The target was a ChrR-like cupin domain-containing protein from Dikarya, possibly a single domain of a longer chain, and the binder was a nanobody. All structures and binding effects described here were computed rather than measured, and may be mistaken.

Target sequence: MPKLESEFKPASSIASQASHNGTLTQRVLSHDSDTGDKTVLLAHSPGAKWGNTEDDETSTCIHEYWEECYIIEGRLYDVGKKLWFEAGSYCCRPPGMVHGPYRADEVVGCREVAWVRYPAKTV

Starting nanobody: QVQLVESGGGLVQAGGSLRLSCAASGSTSSIFGAGWYRQAPGKERELVAAIGFLLGSTYYADSVKGRFTISRDNAKNTVYLQMNSLKPEDTAVYYCAARVTGREGLYWGQGTQVTVSS

Here is the predicted structure of the unmutated complex.
Amino acid sequence: MPKLESEFKPASSIASQASHNGTLTQRVLSHDSDTGDKTVLLAHSPGAKWGNTEDDETSTCIHEYWEECYIIEGRLYDVGKKLWFEAGSYCCRPPGMVHGPYRADEVVGCREVAWVRYPAKTV
Amino acid sequence: QVQLVESGGGLVQAGGSLRLSCAASGSTSSIFGAGWYRQAPGKERELVAAIGFLLGSTYYADSVKGRFTISRDNAKNTVYLQMNSLKPEDTAVYYCAARVTGREGLYWGQGTQVTVSS
């Protein structure tokens, strides 16, 4: 199914899933069940750490999909680059891009929107 | 360049309530979040509650969820911690902390004592 028609509604009305021992909350805002494409709202608790797996600040991330992110509130530390990325920052990650690992701000955490798109199937 | 002043601490019976205030002055326009920490004798300072200044997103430590509420009054540059159903284990010095854009560290207040008697 392509993404369904949806007008404005509070994100808080959308079911959430916790992971990383409760330090990451995800809300799926829209989903295409044929392609797997989705838009998600992510909330990282203060001091959350992640990389390839939960609570892993030593492994980088790699995935097979396109990912765009926009930081809405707080900030993220990229451990490999040794840089903070503040609210208002944007990224575009093609499939196979090595990135992270990350920490969220120790006080504010971080909230971001992510858009996930899977490459078209090859014929 | 940011100064934080806590107030509202004191002695209270178990089950009682207190409201802490943290007033900010100085270069306050670059503050993007604040938190309340506490430190009991012989323990590490711990984050109790935090609030982001753009969305108002909140965080609470598990030990205080449902009992404590953090809030902000933008017009007064003040962050509050409403503490209800207080327990003796909530006894600590409570510190306000502010996060400022472009800084690595936190600005801290001097702390306010909260004592909960049984």

With each chain numbered sequentially, without an antibody scheme, the target's site included strand residues I72, E73, R75, W84, E86, R103, D105 and R111, and loop residues P46, G74, E106 and V107–V108. Each design was built on, and compared with, the best so far, called the template.

The first design changed the nanobody's L to D at position 55, Y to T at 59 and R to A at 103, and was predicted to lose much affinity. In CDR2, L55 had rested against the target's I72 and E73, and Y59 against S45 and P46, while the backbone of CDR3 residue 103 had hydrogen-bonded to target R75. The variant could not be placed reliably. Aspartate beside E73 might be repelled, but no one change could be blamed.

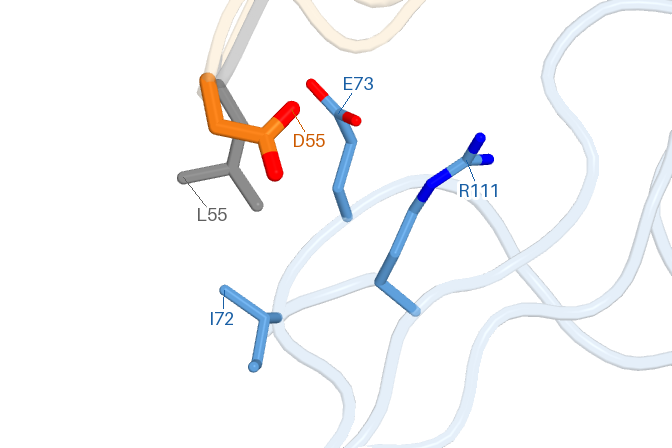
L to D at 55, laid onto the template's pose near I72, E73 and R111, with the old side chain gray, the new orange and target residues blue. These views use one predicted model apiece and draw its polar contacts as dashes; a bond that most other predictions lack is treated as absent in the text.

The next design combined L to F at position 54, G to R at 56 and Y to P at 59. According to the prediction, it was far worse at holding the target. Residues 54 and 56 had both hydrogen-bonded through their backbones to target E73, and no dependable pose remained. Replacing a flexible glycine or introducing proline could have distorted CDR2, though the effects were inseparable.

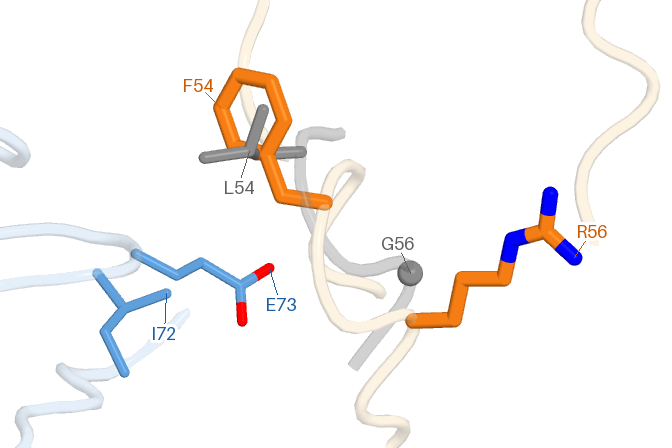
L to F at 54 and G to R at 56, with target I72 and E73.

For A to M at position 34, R to V at 99 and G to R at 102, the predicted binding verdict was favorable. In CDR3, R99 had formed salt bridges with target D105 and E106 but lay near the like-charged R75. Valine exchanged these for nonpolar contact with V107. R102 gained a backbone hydrogen bond to target E86, which glycine had only grazed, and M34 in CDR1 brushed V108 as well as V107. Relief of repulsion may have helped, but the credit belonged to the set, which became the template.

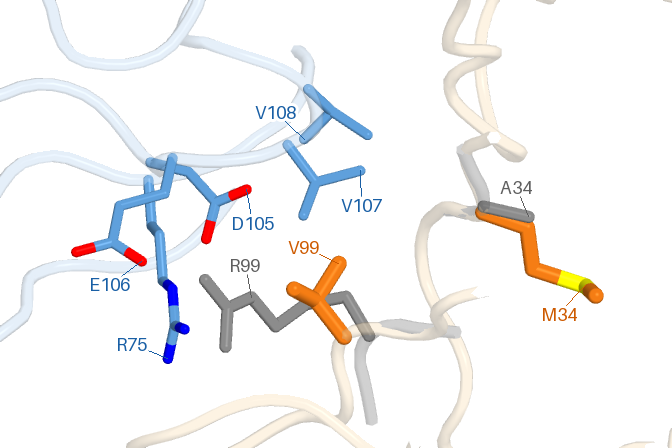
R to V at 99 and A to M at 34, with target R75, D105, E106, V107 and V108.

With Y to I at position 59, predicted engagement of the target waned sharply. Tyrosine had lain against target S45 and P46, and isoleucine yielded no credible complex. Aromatic rings stack well on proline, which suggested that hydrophobicity alone was insufficient here.

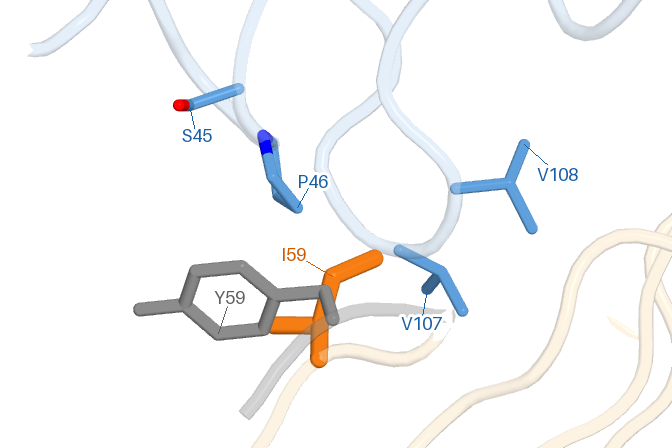
Y to I at 59, with target S45, P46, V107 and V108.

Under R to Y at nanobody position 103, the modelled interface became weaker. Both residues made the same backbone hydrogen bond to target R75, so the contacts did not explain the loss.

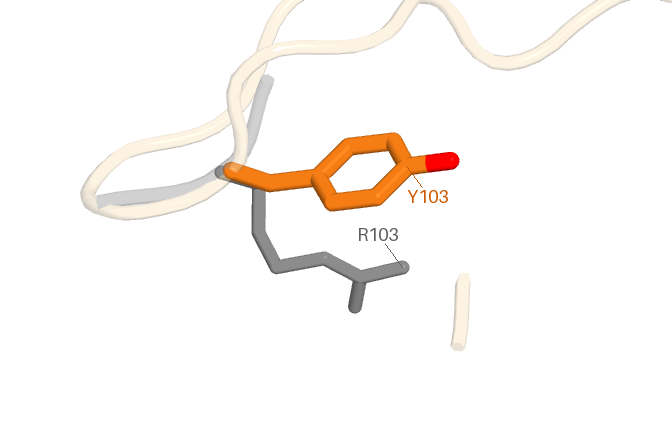
R to Y at 103, with no target residue near enough to be drawn.

The variant with Y to D at position 59 lost much of its predicted affinity. The ring that had covered target S45 and P46 gave way to a short, charged group, and no trustworthy pose emerged. As with isoleucine, the missing aromatic surface was a likely cause.

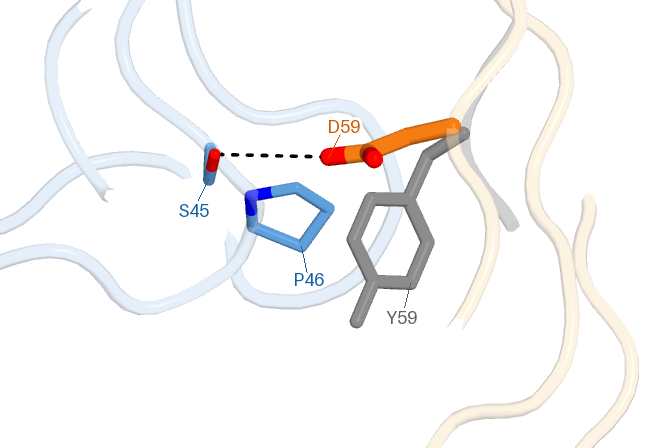
Y to D at 59, with target S45 and P46.

According to the prediction, S to N at position 57 made the binder far worse at holding the target. This CDR2 serine had hydrogen-bonded to both E73 and R111 of the target. Asparagine still touched both but lost the bond to R111, suggesting that the small hydroxyl bridged these opposite charges in a way the longer amide could not.

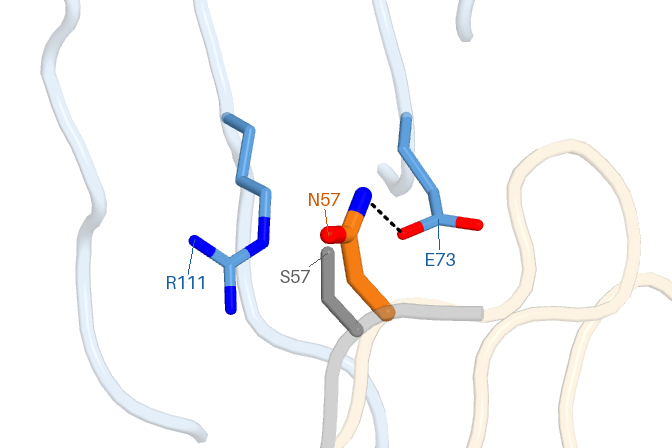
S to N at 57, with target E73 and R111.

For A to R at position 50, the computed verdict on binding was strongly unfavorable. Alanine, at the base of CDR2, had sat against target V107, whereas the variant found no convincing placement. A long, charged side chain probably had no room in this nonpolar contact.

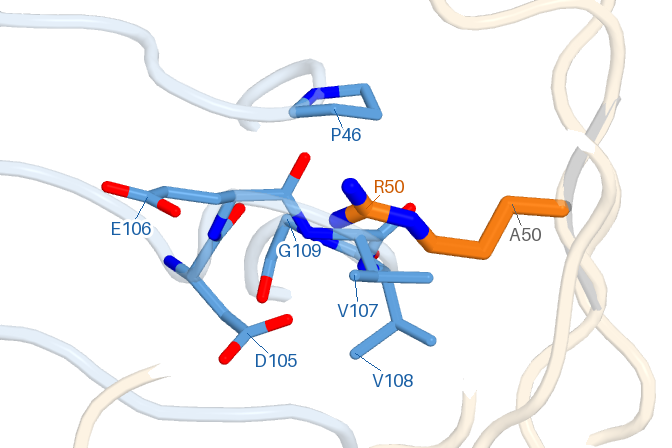
A to R at 50, laid onto the template's pose near target P46 and D105 through G109.

With V to P at position 99, predicted engagement intensified. Proline kept valine's contact with target V107 and also reached D105. Nearby, the backbone of nanobody V100 gained a hydrogen bond to target R75, and nanobody E104 formed a salt bridge with the target's R103. Proline restricts backbone rotation and may have held CDR3 in a shape suited to these partners. This design became the template.

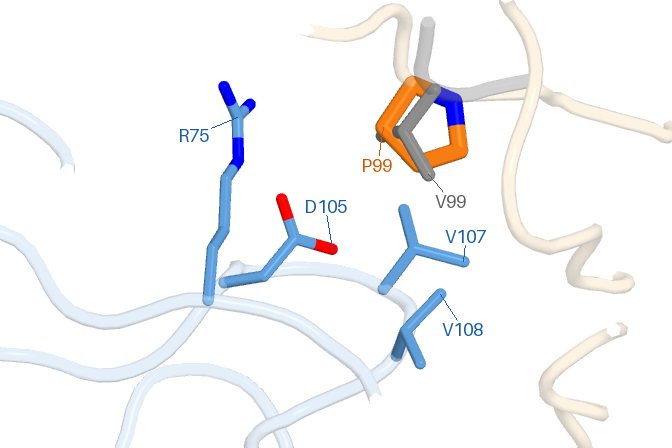
V to P at 99, with target R75, D105, V107 and V108.

Under F to G at position 32, the interface was expected to be weaker. The CDR1 phenylalanine had spread across target G74, R75, D105 and V108, while glycine merely skimmed V108. Removing the ring presumably left that surface uncovered.

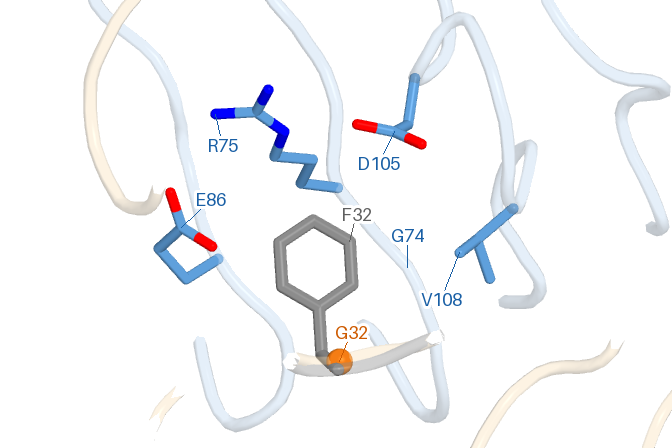
F to G at 32, with target G74, R75, E86, D105 and V108.

The variant with S to R at position 57 suffered a large predicted loss of affinity. Serine's hydrogen bonds to target E73 and R111 gave way to an unresolved pose. Arginine might have paired with E73, but it also brought bulk and positive charge beside R111. Together with asparagine, it pointed to a need for a small polar residue.

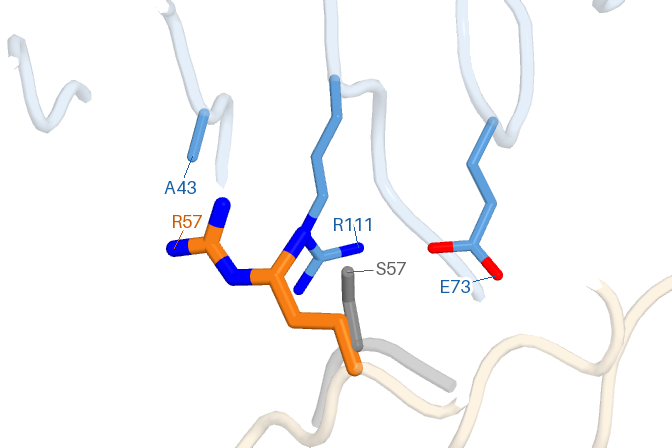
S to R at 57, with target A43, E73 and R111.

Changing G to R at position 52, Y to E at 59 and R to Y at 102 was predicted to make the binder far worse at holding the target. G52 had lain lightly against target E73 and V108, Y59 against S45 and P46, and the backbone of R102 had bonded to E86. No reliable complex was obtained. Losing Y59 might have sufficed, so little could be concluded about the other changes.

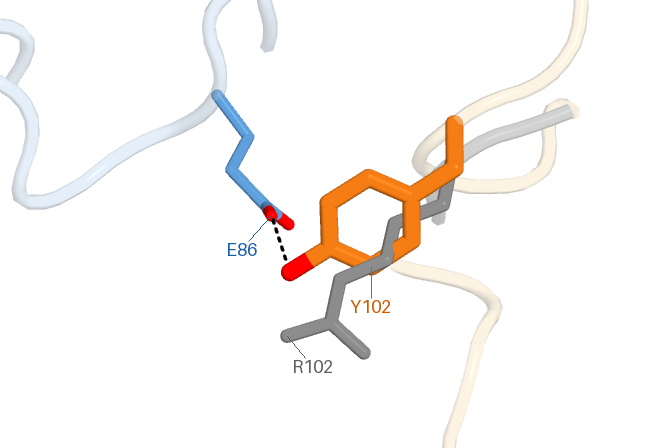
R to Y at 102, with target E86.

For F to D at position 53, the predicted binding verdict was neutral. Both residues made only glancing contact with target E73, which may explain why so different a side chain was tolerated. The template retained phenylalanine.

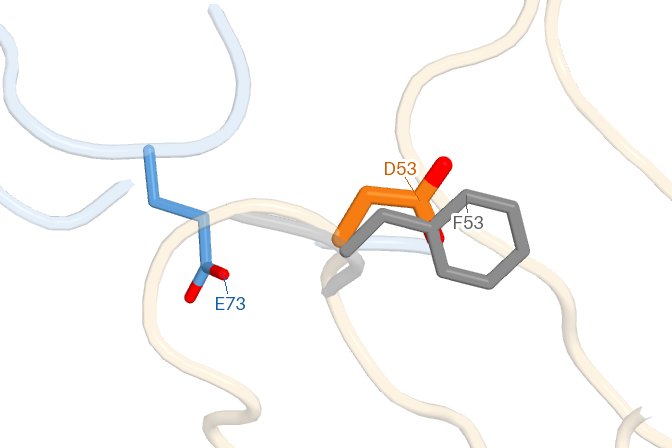
F to D at 53, with target E73.

With L to I at position 54, modelled engagement intensified. Isoleucine preserved both the backbone hydrogen bond and the close contact with target E73, while the neighboring nanobody L55 gained contact with target R111. Branching nearer the backbone may have subtly adjusted CDR2. The change was carried into the template.

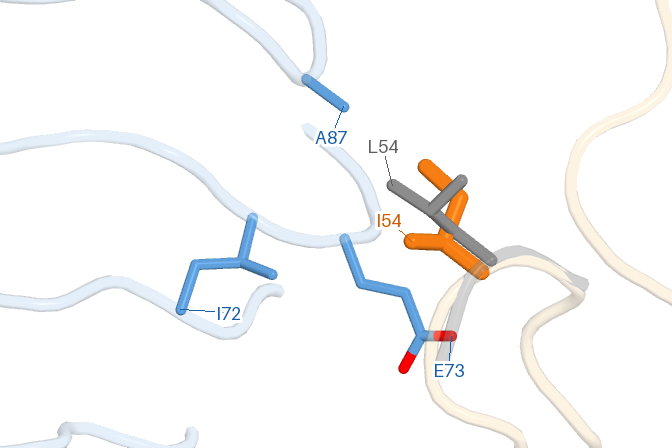
L to I at 54, with target I72, E73 and A87.

Under A to I at position 50, the predicted interface became much weaker. Alanine's fit against target V107 was replaced by no well-defined pose. Since a nonpolar residue fared poorly just as arginine had, size was the likelier constraint.

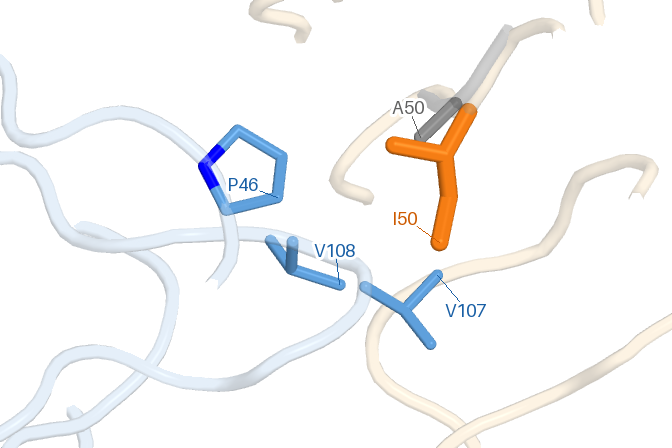
A to I at 50, laid onto the template's pose near target P46, V107 and V108.

The variant with L to Y at nanobody position 106 roughly kept its predicted affinity. Tyrosine maintained leucine's contacts with target E106 and V107 and added hydrogen bonds to D105 and the E106 backbone. Other contacts shifted, with nanobody F32 moving from D105 to E86, P99 from V107 to V108, and T101 trading its packing against E86 for a hydrogen bond. Gains and losses may have cancelled, and leucine stayed.

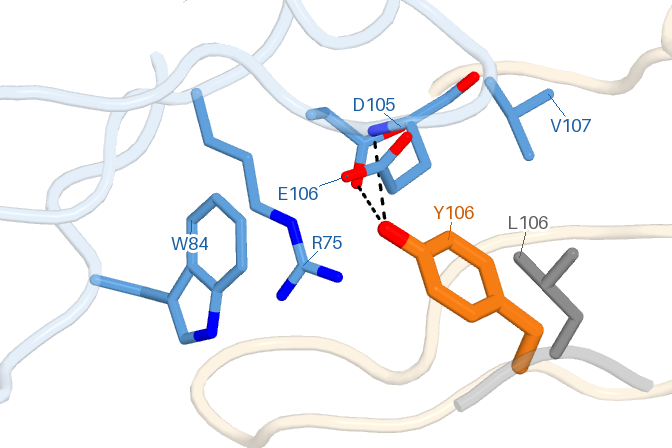
L to Y at 106, with target R75, W84, D105, E106 and V107.

The best design overall carried A to M at position 34, L to I at 54, R to P at 99 and G to R at 102. It was predicted to bind far better than the starting nanobody, with a confidently modelled interface.

Final nanobody: QVQLVESGGGLVQAGGSLRLSCAASGSTSSIFGMGWYRQAPGKERELVAAIGFILGSTYYADSVKGRFTISRDNAKNTVYLQMNSLKPEDTAVYYCAAPVTRREGLYWGQGTQVTVSS

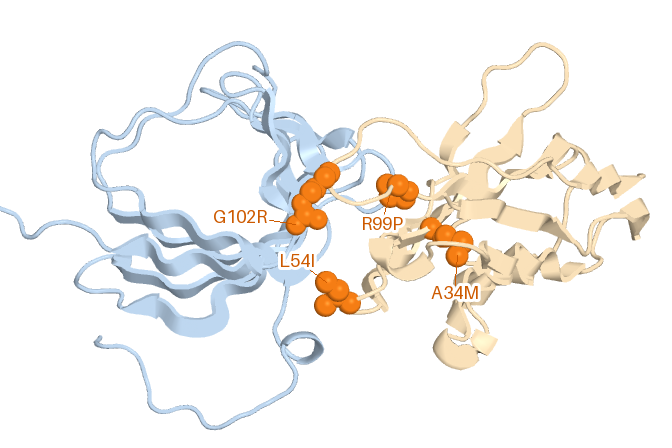
The whole final complex, with the target pale blue, the binder pale orange and the side chains that differ from the start as orange spheres.

For this target, the predictions favored a CDR2 whose backbone at 53 through 56 hydrogen-bonded to target E73, with isoleucine preferred to leucine at 54 and a small serine at 57 bridging E73 and R111. They favored aromatic rings at nanobody positions 32 and 59, the first across target G74, R75, D105 and V108, the second against P46. Target V107 suited nonpolar neighbors, notably a small alanine at 50 and proline at 99. The rest of CDR3 offered backbone bonds to target R75 and E86 and a salt bridge from E104 to target R103, with arginine preferred to tyrosine at the nanobody's own position 103. Nanobody positions 53 and 106 tolerated the substitutions tried. The changes to avoid, by these predictions, were enlarging 50 or 57 and removing the ring at 32 or 59.